Mutating a nanobody against a Pseudomonas lyase

The starting design is a nanobody (VHH) modelled against a lactoylglutathione lyase-like lyase from Pseudomonas, possibly one domain of it. It sits mainly on a target helix, which it meets with all three CDR loops and part of its framework.

Target: MIGYVMIGSNDIKKSRRFYDPLMKFLGAAPKATASDERVAYVPAGGSPVLALTRPYNGEPASAGNGTMIALPVASRSLVEEAYALVLSLGAVDDGAPGVRSDGVNSFYSCYFRDTVGNKLCICHFG

Starting design: QVQLQESGGGLVQAGGSLRLSCAASGSISSPDVMGWYRQAPGKQREFVAISHGGKGHYAGSVKGRFTISRDNAKNTVYLQMNSLEPEDTAVYYCNVVKNVVFYWGQGTQVTVSA

Structure prediction before any mutation:
């Protein structure tokens, strides 16, 4: 069980231009601090699921090699629409929507990197 | 007012080719993403191809047979469909994404006879 995921950002305004529309599409609204150093994305009636922050240690943020964040959606159509949306937001394609297998499970997914290289996946189990 | 006008559908024998086109008009000049989806009878609409950044992205079932292209001066996207199979029979829908808004055409029927 995962409470939420934190993504480090060197430019919160730039990161929000990508994540605000994507997270709204997924059903979560942004809640920013007054200083704009942190943004949390919160589903209606829920707890934060993803957040953006300047790193606490003051060092530059970087994408984590070998890390990927998968975001589930309710249908294959929503995977496909999210893919088109993230490309329009400046994502780098890393796998068009299709059926994938990890040798044990099959699911429908697409893969991309955000504008600063963090790897994400939009997926549907069904 | 935004309109998407598909054309080029029709009936073709298996192994044949068709070329679909879709012109975007109104406020969606220079769209970020243009693409094609399809819906067969009794099935959900599914992704076929997307054109973005001078590149095409394809569903696995059509890769190597279909080619997406666009003419940005005309705000038009094309789908060249080769080696058509009966399983390609569907209504094909044009899609545009501009400023995080999705726009859909009314669809054009493609029928591939055995």

Numbering is sequential along each chain, not by an antibody scheme. The binder's Val33, Ile50, His52, Val97, Val100 and Phe102 pack along the target's Glu81 to Leu89, while its Phe47 and His57 also reach the strand and loop beyond. Every structure and outcome here is a computer's prediction, not a laboratory measurement. Each step mutates the best design so far, called the parent sequence.

1. Q: Gly54 in CDR2 and Asn99 in CDR3 have no steady hold on the target. With Gly54 to Asp and Asn99 to Gln, is predicted binding weaker or stronger?

A: Weaker. Gln99 gains a backbone hydrogen bond with the target's Ser88, but the binder's Asp32 leaves that serine, and Asp54 finds no partner. Losing a flexible glycine may strain the loop.

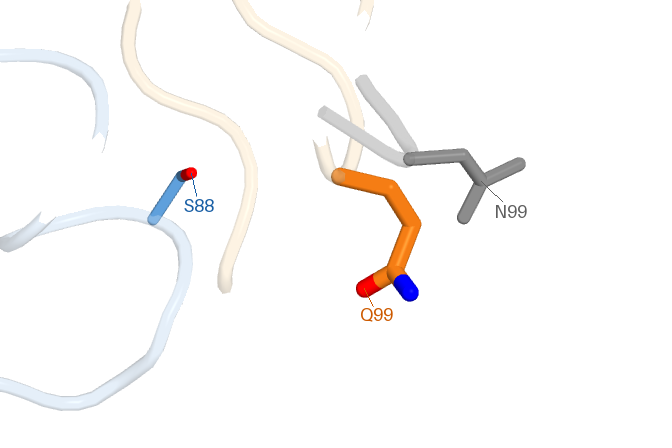
Asn99 to Gln beside target Ser88, with the old side chain gray, the new one orange and the target blue. Each close-up shows one of several predicted models, with close polar atoms joined by dashes; the discussion ignores those that don't recur across predictions.

2. Q: Pro31 in CDR1 and Gly56 in CDR2 also lack steady contacts. Do Pro31 to Ser and Gly56 to Thr bring a predicted gain in affinity?

A: No, predicted affinity falls. Ser31 only grazes the target's Leu87 and Ser88, and Thr56 stays clear. The binder's Asp32 and Phe47 lose their packing on target Ser88 and Ala96, which may account for the drop.

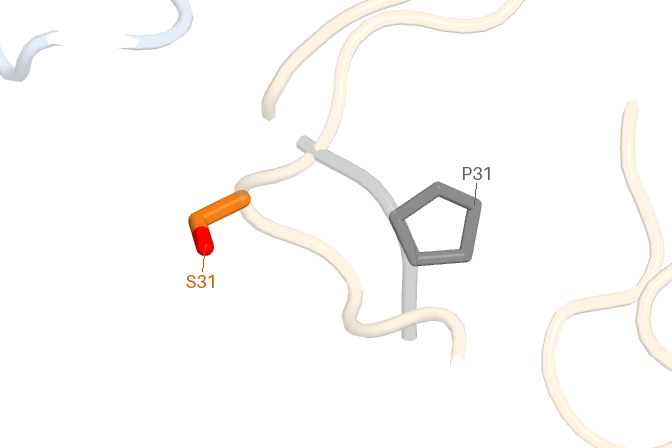
Pro31 to Ser, with the old binder laid onto the new pose and no target residue near enough to draw.

3. Q: In CDR3, Val100 packs on the target's Pro21, Leu85 and Leu89, and Phe102 on its Glu81 and Leu85. Before I order Val100 to Ile with Phe102 to Leu, do they hurt predicted binding?

A: Yes, badly. Ile100 loses target Leu89, Leu102 loses target Leu85, and the binder's His57 leaves target Tyr83. Leucine may cover the helix less well than a broad ring, though neither mutation is tested alone.

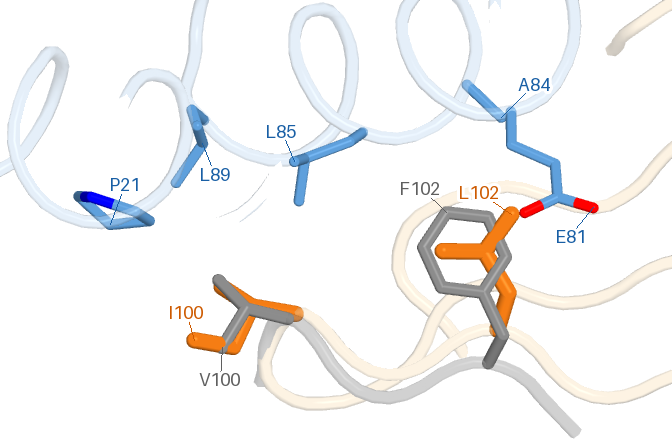
Val100 to Ile and Phe102 to Leu near target Pro21, Glu81, Leu85 and Leu89.

4. Q: Val33 in CDR1 rests on the target's Leu87 and Ser88, while Tyr58 in CDR2 brushes its Ala96. Is the binder with Val33 to Ile and Tyr58 to Trp modelled as weaker or stronger?

A: Much weaker, and it cannot be placed reliably on the target. Both side chains grow, so crowding is possible, but there are no trustworthy contacts to check.

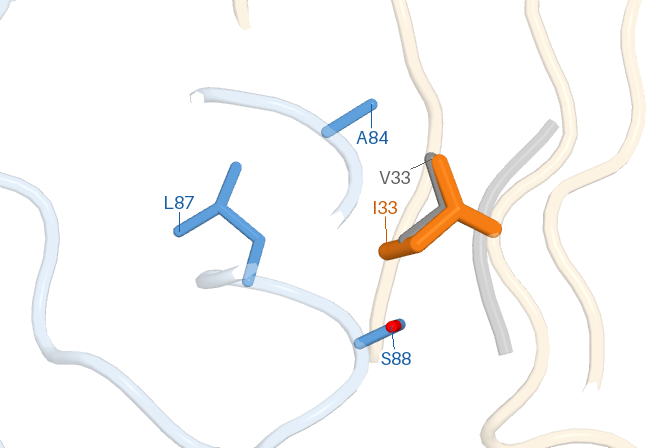
Val33 to Ile near target Ala84, Leu87 and Ser88.

5. Q: At those same positions, are Val33 to Leu and Tyr58 to Glu expected to raise affinity?

A: No, predicted affinity falls sharply, again without a dependable pose. Very different residues at binder position 58 give the same result, which casts suspicion on replacing Val33, although Tyr58 could matter too.

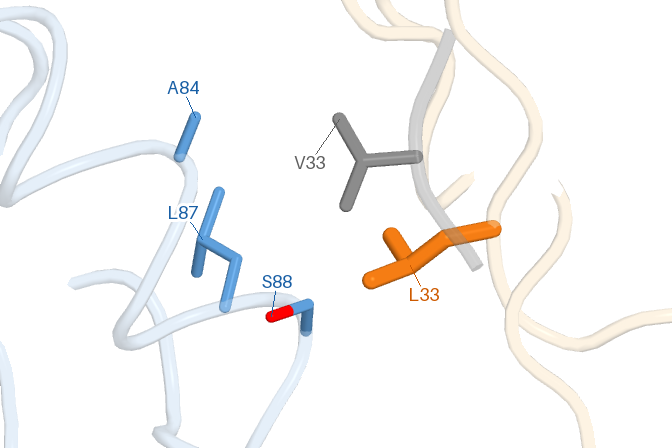
Val33 to Leu near target Ala84, Leu87 and Ser88.

6. Q: Neither Pro31 nor CDR3's Val101 steadily touches the target. Would Pro31 to Ser with Val101 to Lys harm predicted binding?

A: No, they help, and both enter the parent sequence. Ser31 skims target Ser88, the binder's Asp32 leaves it, and Lys101 finds no partner, so contacts do not explain the gain. Step 2 shares Ser31, so the difference lies in having Lys101 rather than Thr56.

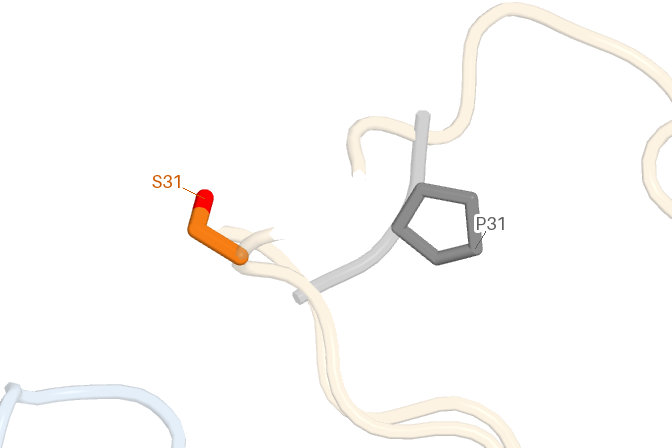
Pro31 to Ser, with the old binder overlaid on the new pose and no target residue within drawing range.

7. Q: Asn99 is unengaged, and Val100 now packs on the target's Pro21 and Leu85. Weaker or stronger in the model: Asn99 to Gln with Val100 to Ala?

A: Weaker. Gln99 makes no lasting contact, and Ala100 only just reaches the two target residues. In this pose, the shorter side chain seems to leave the hydrophobic patch poorly covered.

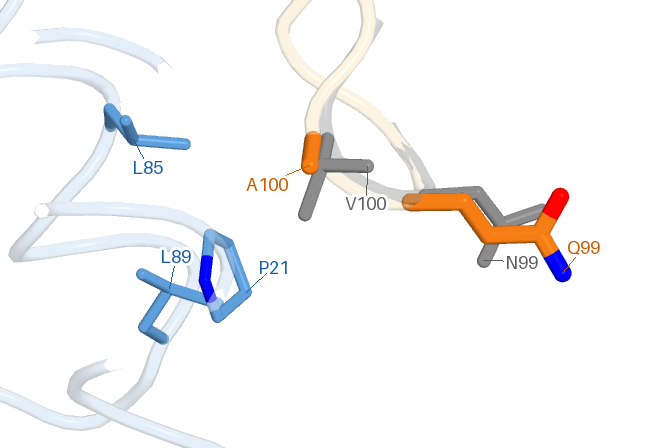
Val100 to Ala and Asn99 to Gln near target Pro21, Leu85 and Leu89.

8. Q: His57 in CDR2 packs on and hydrogen-bonds to the target's Tyr83 and Asp93, and Val100 covers its Pro21 and Leu85. Do His57 to Tyr and Val100 to Gly improve computed affinity?

A: No, they reduce it. Tyr57 keeps the packing but neither hydrogen bond. Gly100 gains a backbone hydrogen bond with target Ser88 but has no side chain to pack. Either loss could contribute.

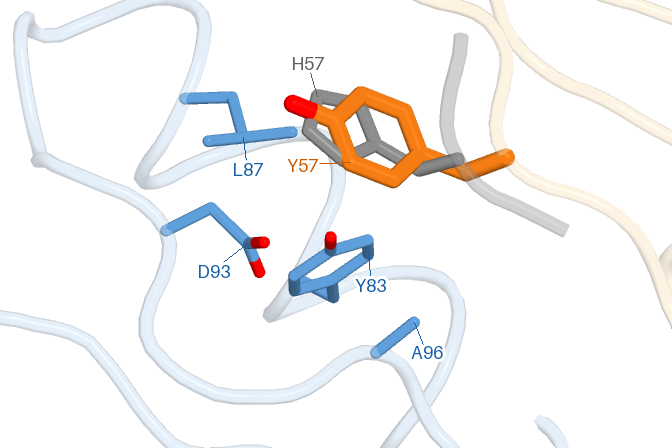
His57 to Tyr among target Tyr83, Leu87, Asp93 and Ala96.

9. Q: His52 in CDR2 packs on the target's Leu87 and hydrogen-bonds to its backbone, while His57 holds its Tyr83 and Asp93. If I order His52 to Ile with His57 to Asn, is binding expected to suffer?

A: Yes, greatly. Ile52 still packs, but its hydrocarbon side chain cannot hydrogen-bond. Asn57 keeps both hydrogen bonds and loses only its packing on target Asp93, so the lost bond to the helix backbone is a plausible cause.

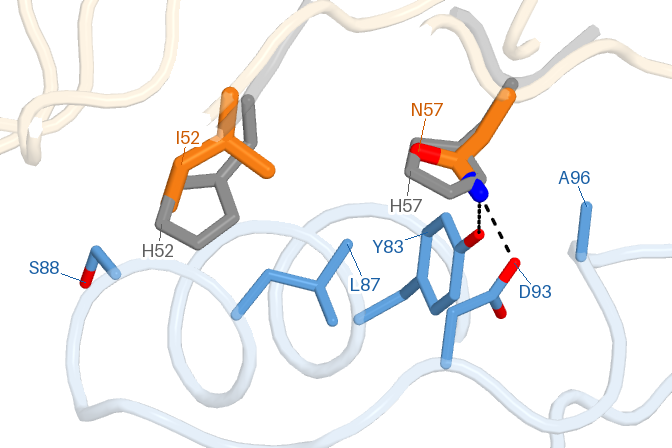
His57 to Asn and His52 to Ile near target Tyr83, Leu87, Ser88 and Asp93.

10. Q: From the same contacts as in step 8, do His57 to Tyr and Val100 to Ile make predicted binding weaker or stronger?

A: Neither, and the parent sequence stays. Tyr57 packs on the target's Leu87 and Asp93 without hydrogen bonds, and Ile100 retains its Pro21 and Leu85. Only binder position 100 differs from step 8, so alongside Tyr57, isoleucine beats glycine, probably by preserving that packing.

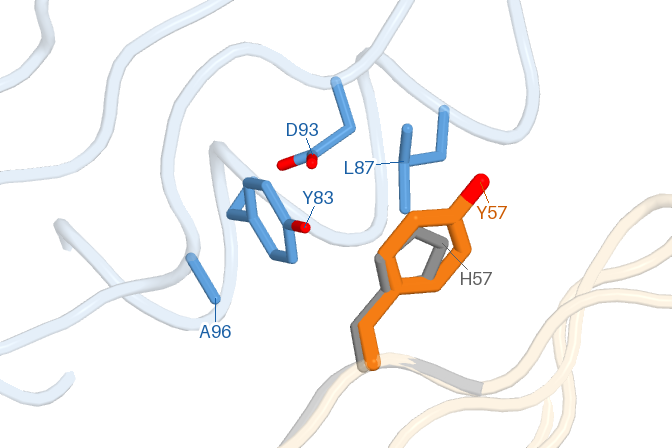
His57 to Tyr beside target Tyr83, Leu87, Asp93 and Ala96.

11. Q: His57 holds the target's Tyr83 and Asp93, and Tyr58 brushes its Ala96. Are His57 to Trp and Tyr58 to Trp a predicted gain?

A: No, a large loss. Trp57 keeps both hydrogen bonds and adds packing on target Leu87, while Trp58 still only grazes target Ala96. The contacts do not explain this; adjacent bulky rings may strain CDR2.

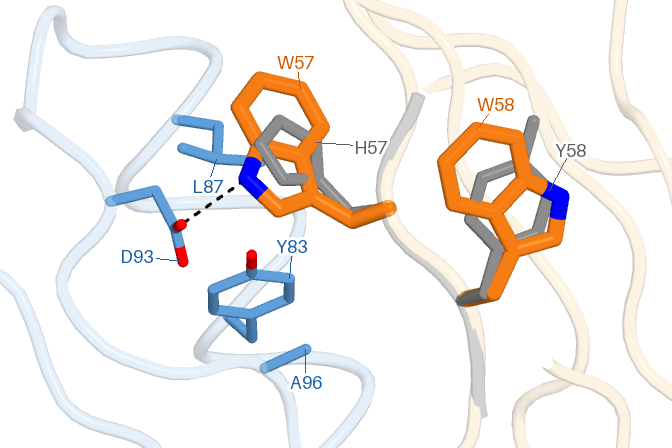
His57 to Trp and Tyr58 to Trp near target Tyr83, Leu87, Asp93 and Ala96.

12. Q: Gly56 is unengaged, and Val100 lies on the target's Pro21 and Leu85. Would Gly56 to Thr with Val100 to Ala hurt modelled binding?

A: No, they improve it, and both are carried forward. Ala100 keeps those contacts and adds target Leu89 and a backbone hydrogen bond with target Ser88. Thr56 stays clear, but neighbouring His57 trades its hydrogen bond to target Tyr83 for one to Glu80 and gains Ala96 and Pro97. Both mutations appeared in losing pairs earlier, so the benefit seems to depend on context, perhaps a shifted pose that lets alanine sit closer.

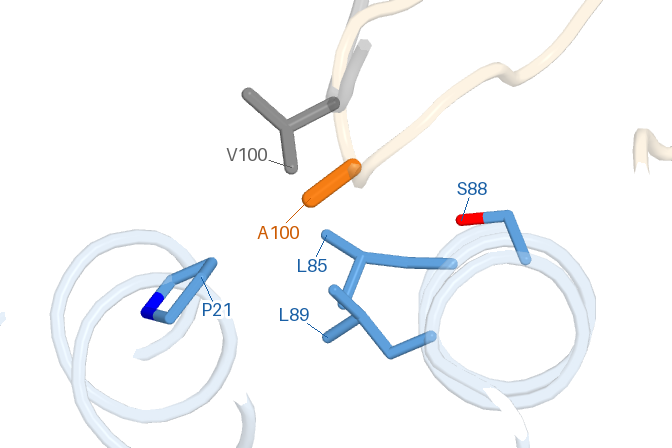
Val100 to Ala among target Pro21, Leu85, Ser88 and Leu89.

13. Q: His52 grips the target's Leu87, and Asn99 now skims its Ser88 and Leu89. With His52 to Asn and Asn99 to Asp, is computed binding weaker or stronger?

A: Weaker. Asn52 packs but misses the backbone hydrogen bond, perhaps for lack of reach, echoing step 9. Asp99 drifts clear, and the binder's His57 loses target Glu80, Ala96 and Pro97.

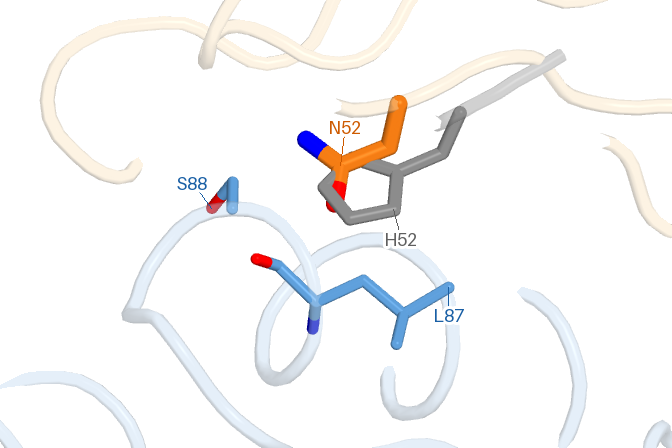
His52 to Asn beside target Leu87 and Ser88.

14. Q: His57 now hydrogen-bonds to the target's Glu80 and packs on it, Tyr83, Ala96 and Pro97, while Asn99 skims the helix end. Do His57 to Tyr and Asn99 to Gly raise predicted affinity?

A: No, they lower it greatly. Tyr57 settles on target Tyr83, Leu87 and Asp93 instead, and Gly99 is unengaged. The binder's Ala100 loses target Leu85, Ser88 and Leu89, suggesting that CDR3 slips from its seat.

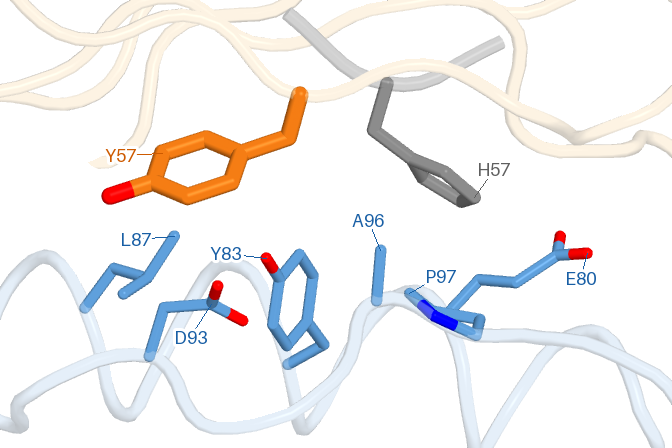
His57 to Tyr near target Glu80, Tyr83, Leu87, Asp93, Ala96 and Pro97.

15. Q: Ile50 in CDR2 packs on the target's Tyr83, and His57 sits as just described. Before I order Ile50 to Leu with His57 to Tyr, is there a predicted cost?

A: Yes, binding suffers in the model. Leu50 adds target Ala84, but Tyr57 again lacks the bond to target Glu80, and Ala100 loses target Leu85 and Ser88. Tyrosine seems poorly suited to the parent's pose.

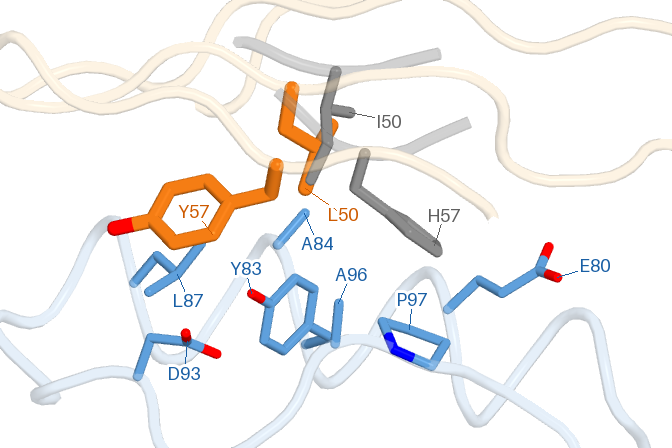
His57 to Tyr and Ile50 to Leu near target Glu80, Tyr83, Ala84, Leu87 and Asp93.

16. Q: Asn99 skims the target's Ser88 and Leu89, and Phe102 packs on its Glu81 and Leu85. Weaker or stronger, as predicted: Asn99 to Thr with Phe102 to Trp?

A: Neither, so the parent sequence stands. Thr99 keeps the same light touch, and Trp102 holds target Glu81 but not Leu85. The larger ring appears tolerated without adding anything useful.

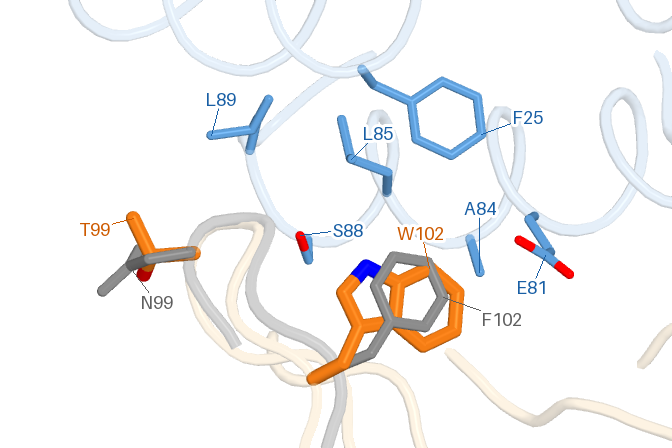
Phe102 to Trp and Asn99 to Thr near target Phe25, Glu81, Leu85, Ser88 and Leu89.

17. Q: Ile50 rests on the target's Tyr83, and Asn99 skims the helix end. Are Ile50 to Met and Asn99 to Gln expected to increase affinity?

A: Yes, predicted affinity improves, and both join the parent sequence. Met50 packs on target Tyr83 and Ala84, the binder's Tyr37 gains target Glu81, and Gln99 touches as lightly as asparagine did. Flexible methionine may fit the helix well, but Leu50 made the same contacts, and neither mutation can take sole credit.

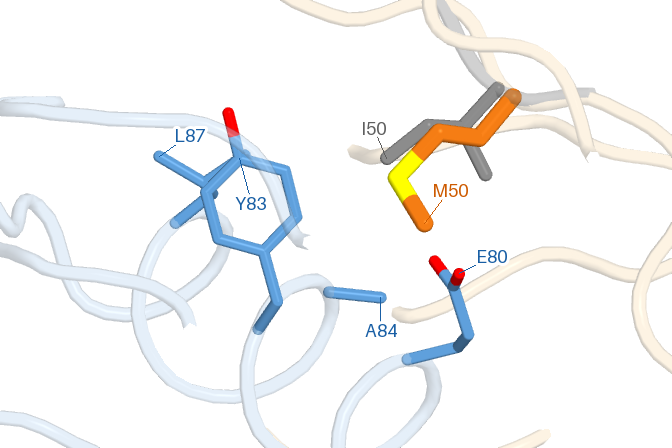
Ile50 to Met near target Glu80, Tyr83, Ala84 and Leu87.

18. Q: Val33 packs on the target's Ala84, Leu87 and Ser88, while Ala100 covers its Pro21, Leu85 and Leu89 and hydrogen-bonds to Ser88. Would Val33 to Phe with Ala100 to Val damage predicted binding?

A: Yes, severely, and no reliable pose emerges. Valine was workable at binder position 100 earlier, so the likelier culprit is a phenyl ring in valine's snug place against the helix.

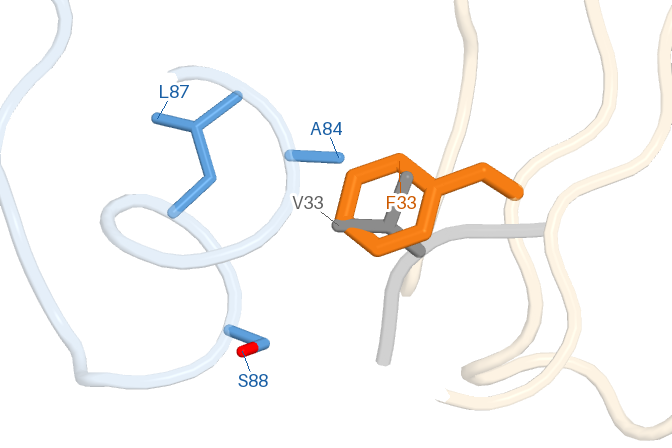
Val33 to Phe near target Ala84, Leu87 and Ser88.

19. Q: Val33 sits as before, and Phe102 packs on the target's Phe25, Glu81 and Leu85. Do Val33 to Thr and Phe102 to Val leave modelled binding weaker or stronger?

A: Far weaker, with the placement again uncertain. Threonine resembles valine in shape but brings a hydroxyl to a largely nonpolar spot, while Val102 gives up the ring. Either could be responsible.

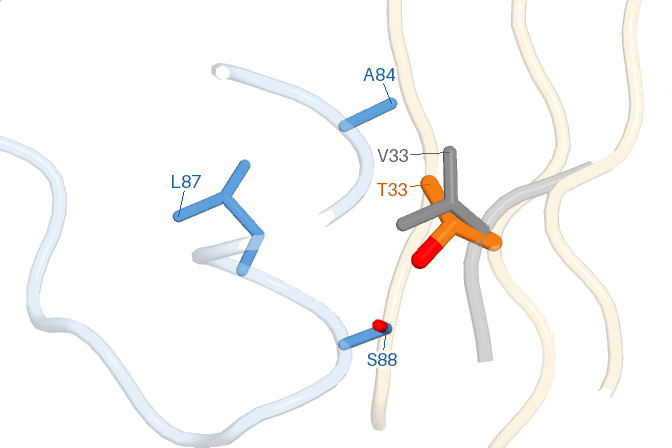
Val33 to Thr near target Ala84, Leu87 and Ser88.

The best design comes from step 17 and carries Pro31 to Ser, Ile50 to Met, Gly56 to Thr, Asn99 to Gln, Val100 to Ala and Val101 to Lys. It is predicted to bind far better than the start, with a confidently modelled interface.

Final design: QVQLQESGGGLVQAGGSLRLSCAASGSISSSDVMGWYRQAPGKQREFVAMSHGGKTHYAGSVKGRFTISRDNAKNTVYLQMNSLEPEDTAVYYCNVVKQAKFYWGQGTQVTVSA

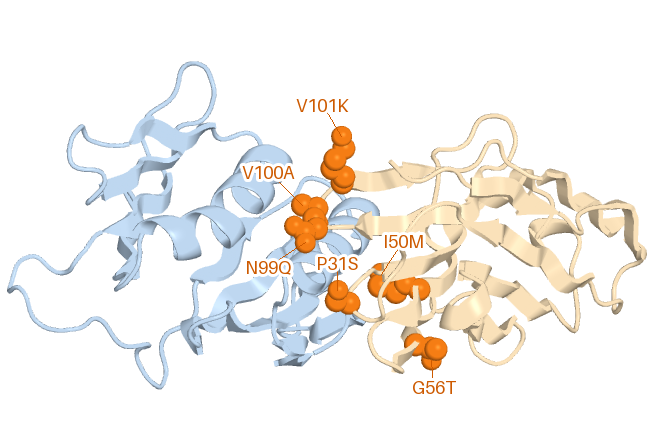
The whole final complex, with the target pale blue, the binder pale orange and the side chains that differ from the start as orange spheres.

The predictions favor a binder that fits closely along the target helix from Glu80 to Leu89. In the middle, they favor small, nonpolar Val33 against target Ala84, Leu87 and Ser88, supported by the binder's Val97, with flexible Met50 on target Tyr83 and Ala84. The binder's histidines combine packing with hydrogen bonds, His52 to the backbone of target Leu87 and His57 to target Glu80. In the final pose, compact Ala100 suits the target's Pro21, Leu85 and Leu89 patch, and aromatic Phe102 covers its Phe25, Glu81 and Leu85. From the framework, Phe47 packs on target Glu80, while Tyr37 and a salt bridge from Arg45 engage target Glu81.

Because the mutations come in pairs, the cautions are inferences. The predictions disfavor larger or polar residues at binder position 33, losing the hydrogen bond at 52, replacing His57 or Tyr58, glycine at 100, and nonaromatic residues at 102.